# A nanobody against methyltransferase type 11

The target is methyltransferase type 11: MKILDLGCGNKKYKSKDNVVVGVDNVKLKNVDIAHDLNKFPYPFKKNEFDLIYTSHALEHLDNLDDVFQELIRITKPGGRILIRVPHFSCGVSYRDPTHKRLFSYFTFDYFTDECFYTKSKFKIIIRRLNFTRQNFTFLNYIFNPIINLSPLLYERFFCWILPCAEVIAELEVRK

The starting nanobody, numbered sequentially like the target: QVQLQESGGGLVQAGGSLRLSCAASGNTSGIYIMGWYRQAPGKEREFVAAILRSGYTFYADSVKGRFTISRDNAKNTVYLQMNSLKPEDTAVYYCASDVGEYWGQGTQVTVSS

Co-folded model of the target and the binder:
Amino acid sequence: MKILDLGCGNKKYKSKDNVVVGVDNVKLKNVDIAHDLNKFPYPFKKNEFDLIYTSHALEHLDNLDDVFQELIRITKPGGRILIRVPHFSCGVSYRDPTHKRLFSYFTFDYFTDECFYTKSKFKIIIRRLNFTRQNFTFLNYIFNPIINLSPLLYERFFCWILPCAEVIAELEVRK
Amino acid sequence: QVQLQESGGGLVQAGGSLRLSCAASGNTSGIYIMGWYRQAPGKEREFVAAILRSGYTFYADSVKGRFTISRDNAKNTVYLQMNSLKPEDTAVYYCASDVGEYWGQGTQVTVSS
Repeated sequence: MKILDLGCGNKKYKSKDNVVVGVDNVKLKNVDIAHDLNKFPYPFKKNEFDLIYTSHALEHLDNLDDVFQELIRITKPGGRILIRVPHFSCGVSYRDPTHKRLFSYFTFDYFTDECFYTKSKFKIIIRRLNFTRQNFTFLNYIFNPIINLSPLLYERFFCWILPCAEVIAELEVRK
Repeated sequence: QVQLQESGGGLVQAGGSLRLSCAASGNTSGIYIMGWYRQAPGKEREFVAAILRSGYTFYADSVKGRFTISRDNAKNTVYLQMNSLKPEDTAVYYCASDVGEYWGQGTQVTVSS
């Protein structure tokens, strides 16, 4: 059983039993493998991982469908990909000049069987908006239920006066 | 900030059982992975088990079939039921979130022969 931390950075503690593998573009303290995440294939075998965790990394990558194709290759059938990305209403989506795309609650619908022009197809197990990551976190208990009640109405009418920090998705690999 | 507090460790005879608990507090709404790691004296910390918010579970091969991880999302608490304990399971058990972003202080589990 193996877990990949894709875009792991330098702040995560690594288990040294080779069960949790960290990969990032730059060799940092807790990075096991330095690899340019825009270069394929990744240095992993087909069906190597039970779980891929990626937090605030996908927004920096060139082609999301190509990345997802590679994640499908290295993840076991029925394996899980847990994703955290900035929501398009969050200020960091505009502030960080290294971001290459914006994410909506509905972005992952384009990587399901309902979309005909992407190659990567997943089953969405969980999808949620998270109001804040760092400041005033008690507000999550108030606003997370509200904004997740109807993400469509929230994104259409309210997100610019009540922005949220991130989209969180758990995807199942079907192959 | 997330704070993790383990409980339930102790001394048990081989073949016995223990149940560990890990209560999360602080910004718990952003936690989607919770898990257990352990470190025996003189050894590196190793993965034991993890559970996603969806209830999907992962186990190290050394504990599969003997240990069961579960979670109560309403209480932000994760449990590790450890059955058929062996002396080799002796270690400090650590709760962790989001693949090691936050760690508890650990709880000692000692399995005597």

Every structure and outcome here comes from a computer's prediction of the interface, with nothing measured in a laboratory.

## G30L+Y32R+I33T

Is G30L+Y32R+I33T an upgrade on the starting design? No, it is a predicted downgrade. In the binder's CDR1 loop, G30 makes a backbone hydrogen bond to target R84, Y32 lies against target L82, R128 and I168, and I33 meets target Y53 and L82. The variant cannot be placed reliably, but arginine near target R128 and a polar threonine on a hydrophobic surface are plausible liabilities.

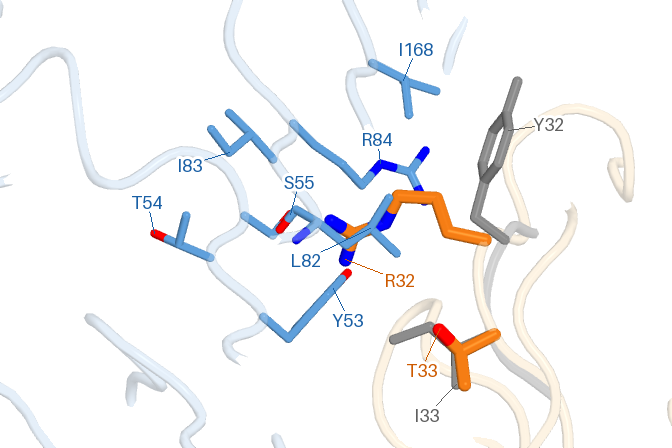
Y32R+I33T overlaid on the earlier pose near target Y53, L82 and I168, with old side chains gray, new ones orange and target residues blue. These views use one predicted model apiece and draw its polar contacts as dashes; the description keeps to bonds found in a majority of the models.

## Y32W+L52V

Does Y32W+L52V improve the fit? No, predicted binding worsens. Tryptophan lacks the hydroxyl with which binder Y32 can bond to target R128, and valine shortens L52, the CDR2 residue resting against target L51 and R80. With the new pose uncertain, either could be responsible.

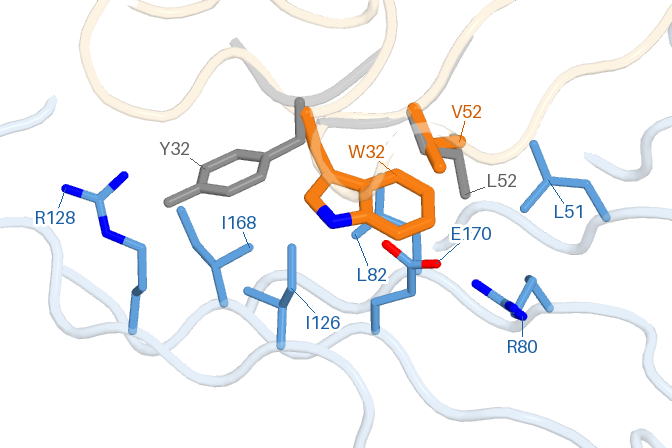
Y32W+L52V overlaid on the earlier pose near target L51, R80, L82 and R128.

## S29V+L52I+E101I

Compared with the current lead, has S29V+L52I+E101I improved binding? No, predicted binding has declined sharply, leaving no dependable pose. Valine cannot reproduce the side-chain hydrogen bonding of binder S29, which engages target N130 and N140. Isoleucine also reshapes position 52 and removes the charge of E101, a CDR3 residue that only grazes target Y53.

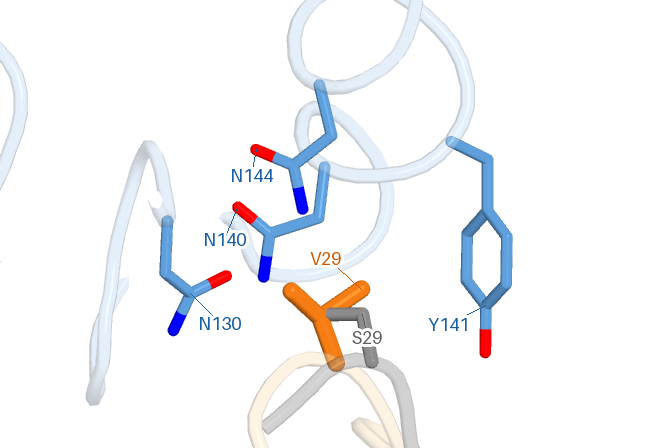
S29V overlaid on the earlier pose near target N130 and N140.

## I33Y+Y56I

If we introduce I33Y+Y56I, does binding go down? Yes, it is predicted to drop steeply. Tyrosine may crowd the space binder I33 occupies beside target Y53 and L82, while CDR2 loses the Y56 ring that leans on target R80. The new contacts are too uncertain to tell.

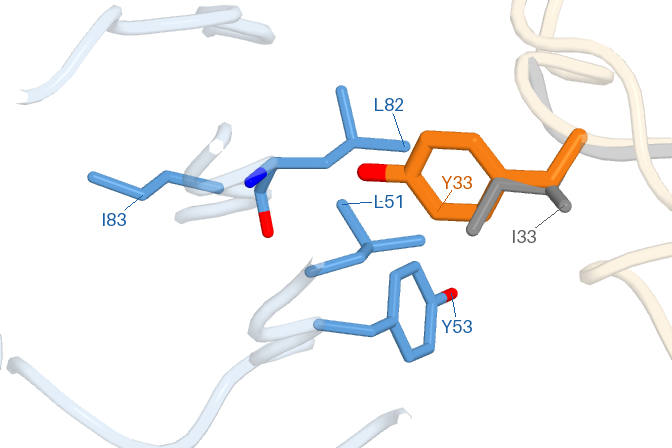
I33Y overlaid on the earlier pose near target L51, Y53 and L82.

## S29T+L52H+D98M

Would S29T+L52H+D98M be expected to raise or lower binding? Lower it, most likely by a lot. Threonine keeps the hydroxyl at binder position 29, but histidine puts a polar ring beside target L51, and methionine cannot form the salt bridge from CDR3's D98 to target R84. No trustworthy pose emerges to separate these effects.

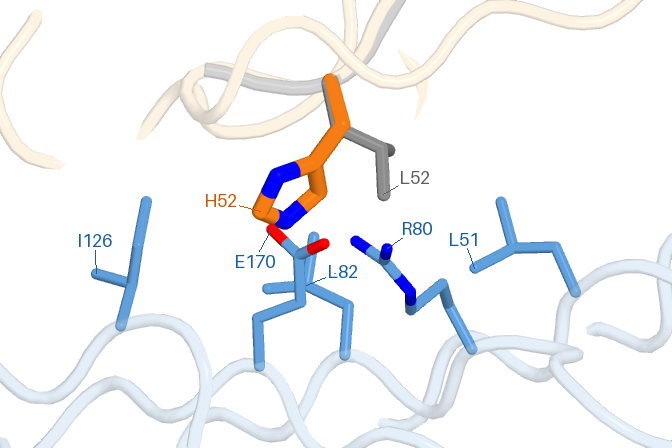
L52H overlaid on the earlier pose near target L51, R80 and L82.

## L52D+R53E

Is L52D+R53E deleterious? Yes, severely so in the prediction, which settles on no clear arrangement. Binder R53 sits near the like-charged target R128, so reversing its charge looks attractive. But aspartate replaces the hydrophobic L52 beside target L51, and both acids would lie near target E170, which may outweigh any benefit.

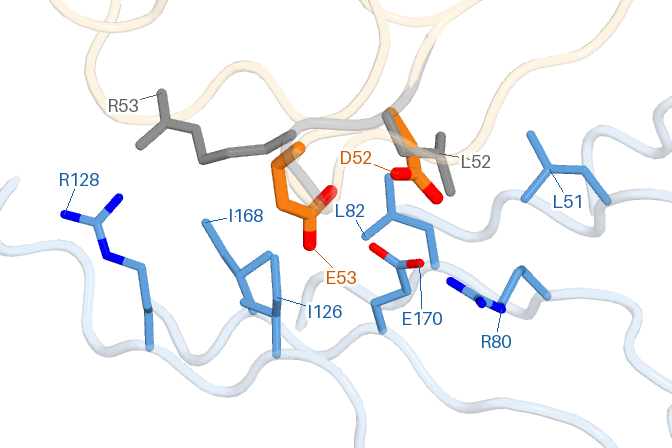
L52D+R53E overlaid on the earlier pose near target L51, R128 and E170.

## Y56R+D98E

Is Y56R+D98E an upgrade? Yes, a large predicted upgrade, and it becomes the current lead. Binder R56 rests against target R80 as tyrosine did, despite their like charges, and adds a hydrogen bond to the backbone of target G78. Binder E98 preserves the salt bridge to target R84. Elsewhere, binder F47 gains target V20 and binder F58 gains target R80, while some like-charge encounters disappear. The new backbone bond may help, though this step isolates neither replacement.

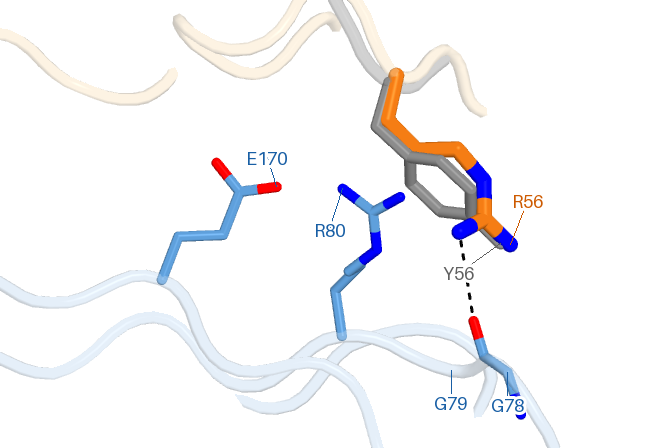
Y56R beside target G78 and R80.

## T28V+F58V

Does T28V+F58V improve complementarity? No, modelled binding worsens greatly, and the pose becomes unreliable. In CDR1, valine removes the hydroxyl of T28, which bonds to target Y141. In CDR2, it is probably too small to cover target M1, D50, L51 and R80 as the F58 ring does.

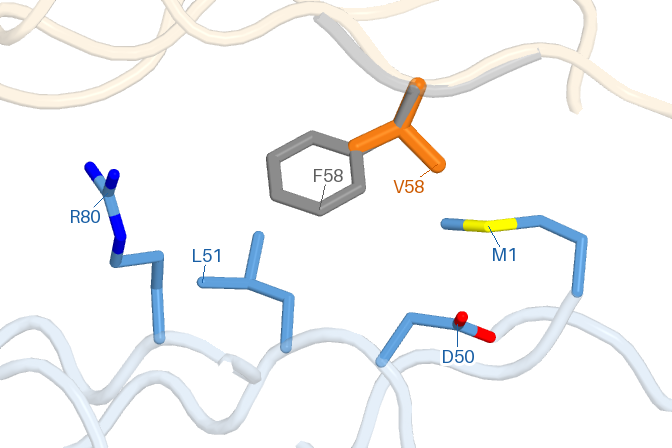
F58V overlaid on the earlier pose near target M1, D50, L51 and R80.

## I33L+F58D

Has I33L+F58D improved on the current lead? No, predicted binding has fallen a long way. Leucine is a modest change to binder I33, which touches target L82. Aspartate at binder position 58 is more drastic, exchanging a ring for negative charge near target D50. Repulsion is plausible, though the modelled placement is too doubtful to confirm it.

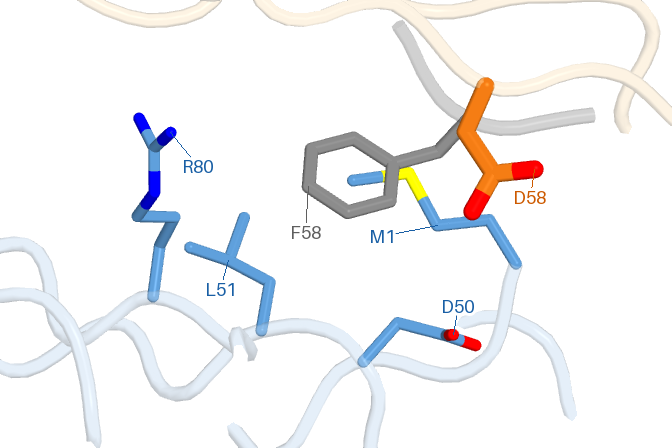
F58D with target M1, D50, L51 and R80.

## N27A+E101D

So with N27A+E101D, does binding go down? Yes, computed binding drops heavily. N27, in CDR1, touches target T137 and hydrogen-bonds to target N140 and the R133 backbone, bonds an alanine side chain cannot make. The binder adopts a different pose, with A27 against target R95 and D101 bonded to target Q134, whereas binder E101 only brushed target K11. N27 may therefore help hold the original orientation.

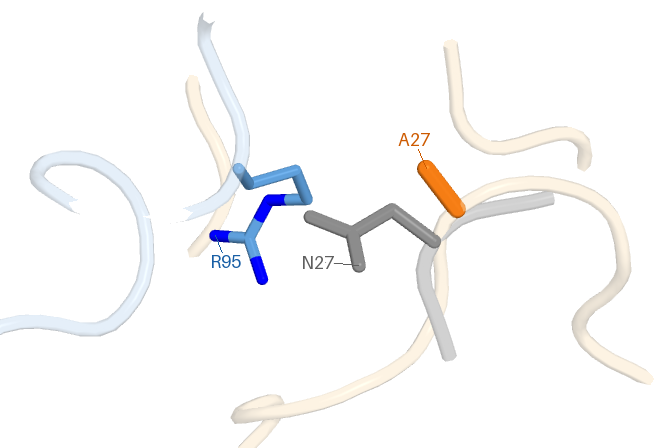
N27A near target R95, with the old binder overlaid on the new pose.

## R53W+F58W+E98N

Should we expect R53W+F58W+E98N to raise or lower binding? Raise it, most likely, and all three replacements carry forward. Binder W53 keeps arginine's contact with target I126 and adds target R128, whose positive charge can suit an aromatic face. Binder W58 still covers target M1, D50 and R80, though no longer L51. Binder N98 gives up the salt bridge and only skims target Y53 and R84, so that bridge appears dispensable in this combination.

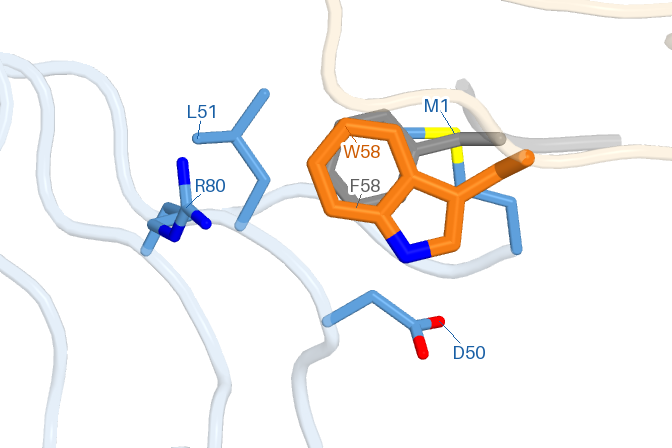
F58W with target M1, D50, L51 and R80.

## I33V+N98D

Is I33V+N98D harmful to binding? Yes, it is predicted to be very harmful. Binder I33 reaches target L51, Y53 and L82, but the shorter valine keeps only L51. Binder D98 hardly reaches target Y53 and does not recover the salt bridge, while binder Y32 loses target R84. Thinner hydrophobic packing and an unpaired charge could both contribute.

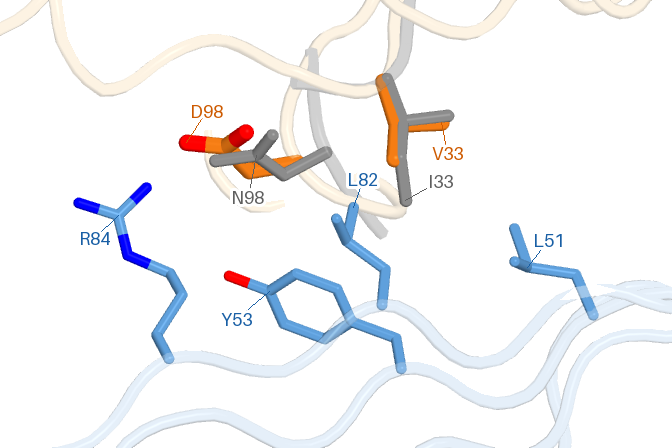
I33V+N98D with target L51, Y53, L82 and R84.

## Y32Q+I33M

Is Y32Q+I33M an upgrade? Yes, a predicted upgrade that becomes the current lead. Binder Q32 gives up tyrosine's contact with target R84 but keeps L82 and I168, and hydrogen-bonds to the backbone of target I83 and A169. An amide suits such strand backbone because it both donates and accepts hydrogen bonds. The flexible binder M33 keeps target L51 and trades Y53 and L82 for I3. Meanwhile, binder L52 picks up target L82, and binder N98 bonds to target Y53.

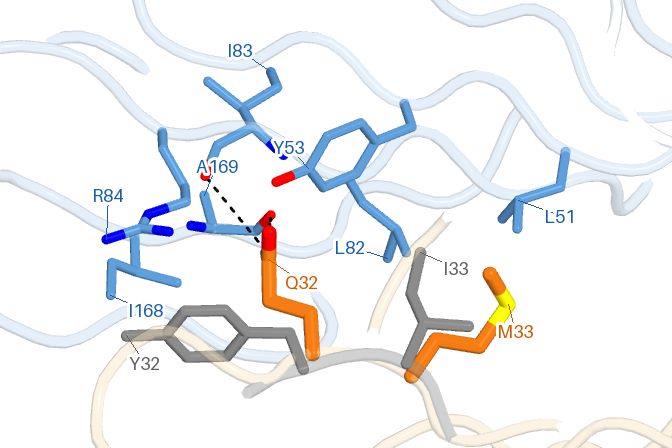
Y32Q+I33M with target L51, L82, I83, I168 and A169.

## L52K+R56K

Does L52K+R56K improve the fit? No, predicted binding is much worse, with no credible placement. Binder L52 nestles among target L51, R80, L82 and E170, where a buried lysine could be costly. Lysine at binder position 56 retains the charge near target R80 but may not reproduce arginine's bond to target G78.

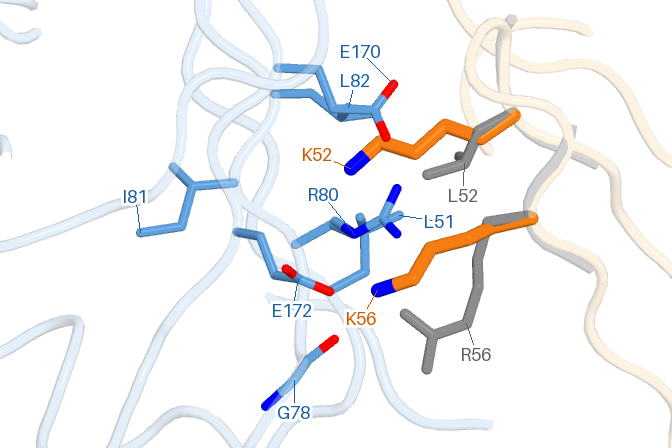
L52K+R56K overlaid on the earlier pose near target L51, G78, R80 and L82.

## S54N+R56S

Has S54N+R56S improved binding over the current lead? No, predicted binding has declined considerably. In CDR2, S54 bonds to target R80 and E170, whereas N54 keeps only the E170 bond and adds contact with target I125. Binder S56 bonds to R80 but loses arginine's packing there and its reach to target G78. Binder M33 also loses target L51, suggesting the disturbance spreads.

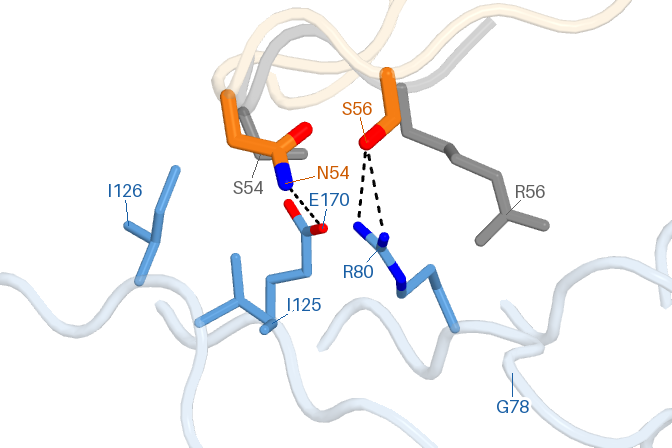
S54N+R56S with target G78, R80, I125, I126 and E170.

## What the target wants from a binder

The best design carries Y32Q+I33M+R53W+Y56R+F58W+D98N, and its confidently modelled interface is predicted to be far better than the starting one: QVQLQESGGGLVQAGGSLRLSCAASGNTSGIQMMGWYRQAPGKEREFVAAILWSGRTWYADSVKGRFTISRDNAKNTVYLQMNSLKPEDTAVYYCASNVGEYWGQGTQVTVSS

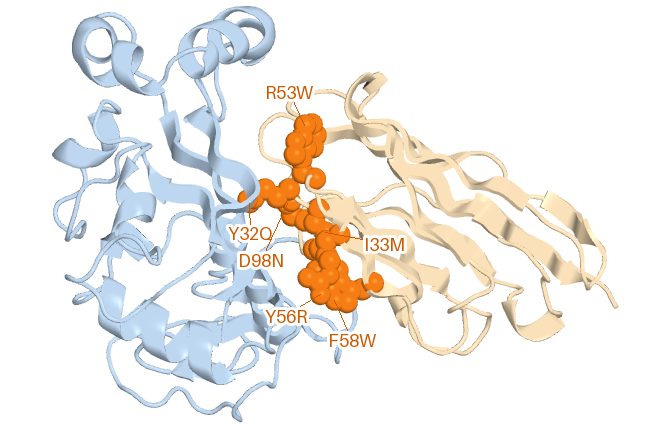
The final complex, with the target pale blue, the binder pale orange and side chains that differ from the start as orange spheres.

Because replacements always came in groups, individual preferences are inferences. In CDR1, the predictions favor polar N27 and S29 facing the target's N130 to N140 stretch, glutamine at 32 to reach strand backbone, and methionine at 33 against target I3 and L51.

In CDR2, they favor leucine at 52, where every variant with a substitute fared worse, and tryptophan at 53 and 58 to cover target I126 and M1. A small serine at 54 links target R80 and E170, and a long arginine at 56 reaches the target's G78 backbone. In CDR3, neutral N98 and hydrophobic V99 meet target Y53, with no salt bridge to target R84 required.

The predictions argue against shrinking binder positions 33, 56 or 58, putting charge at 52 or an acid at 58, and stripping the polar groups from 27 to 29.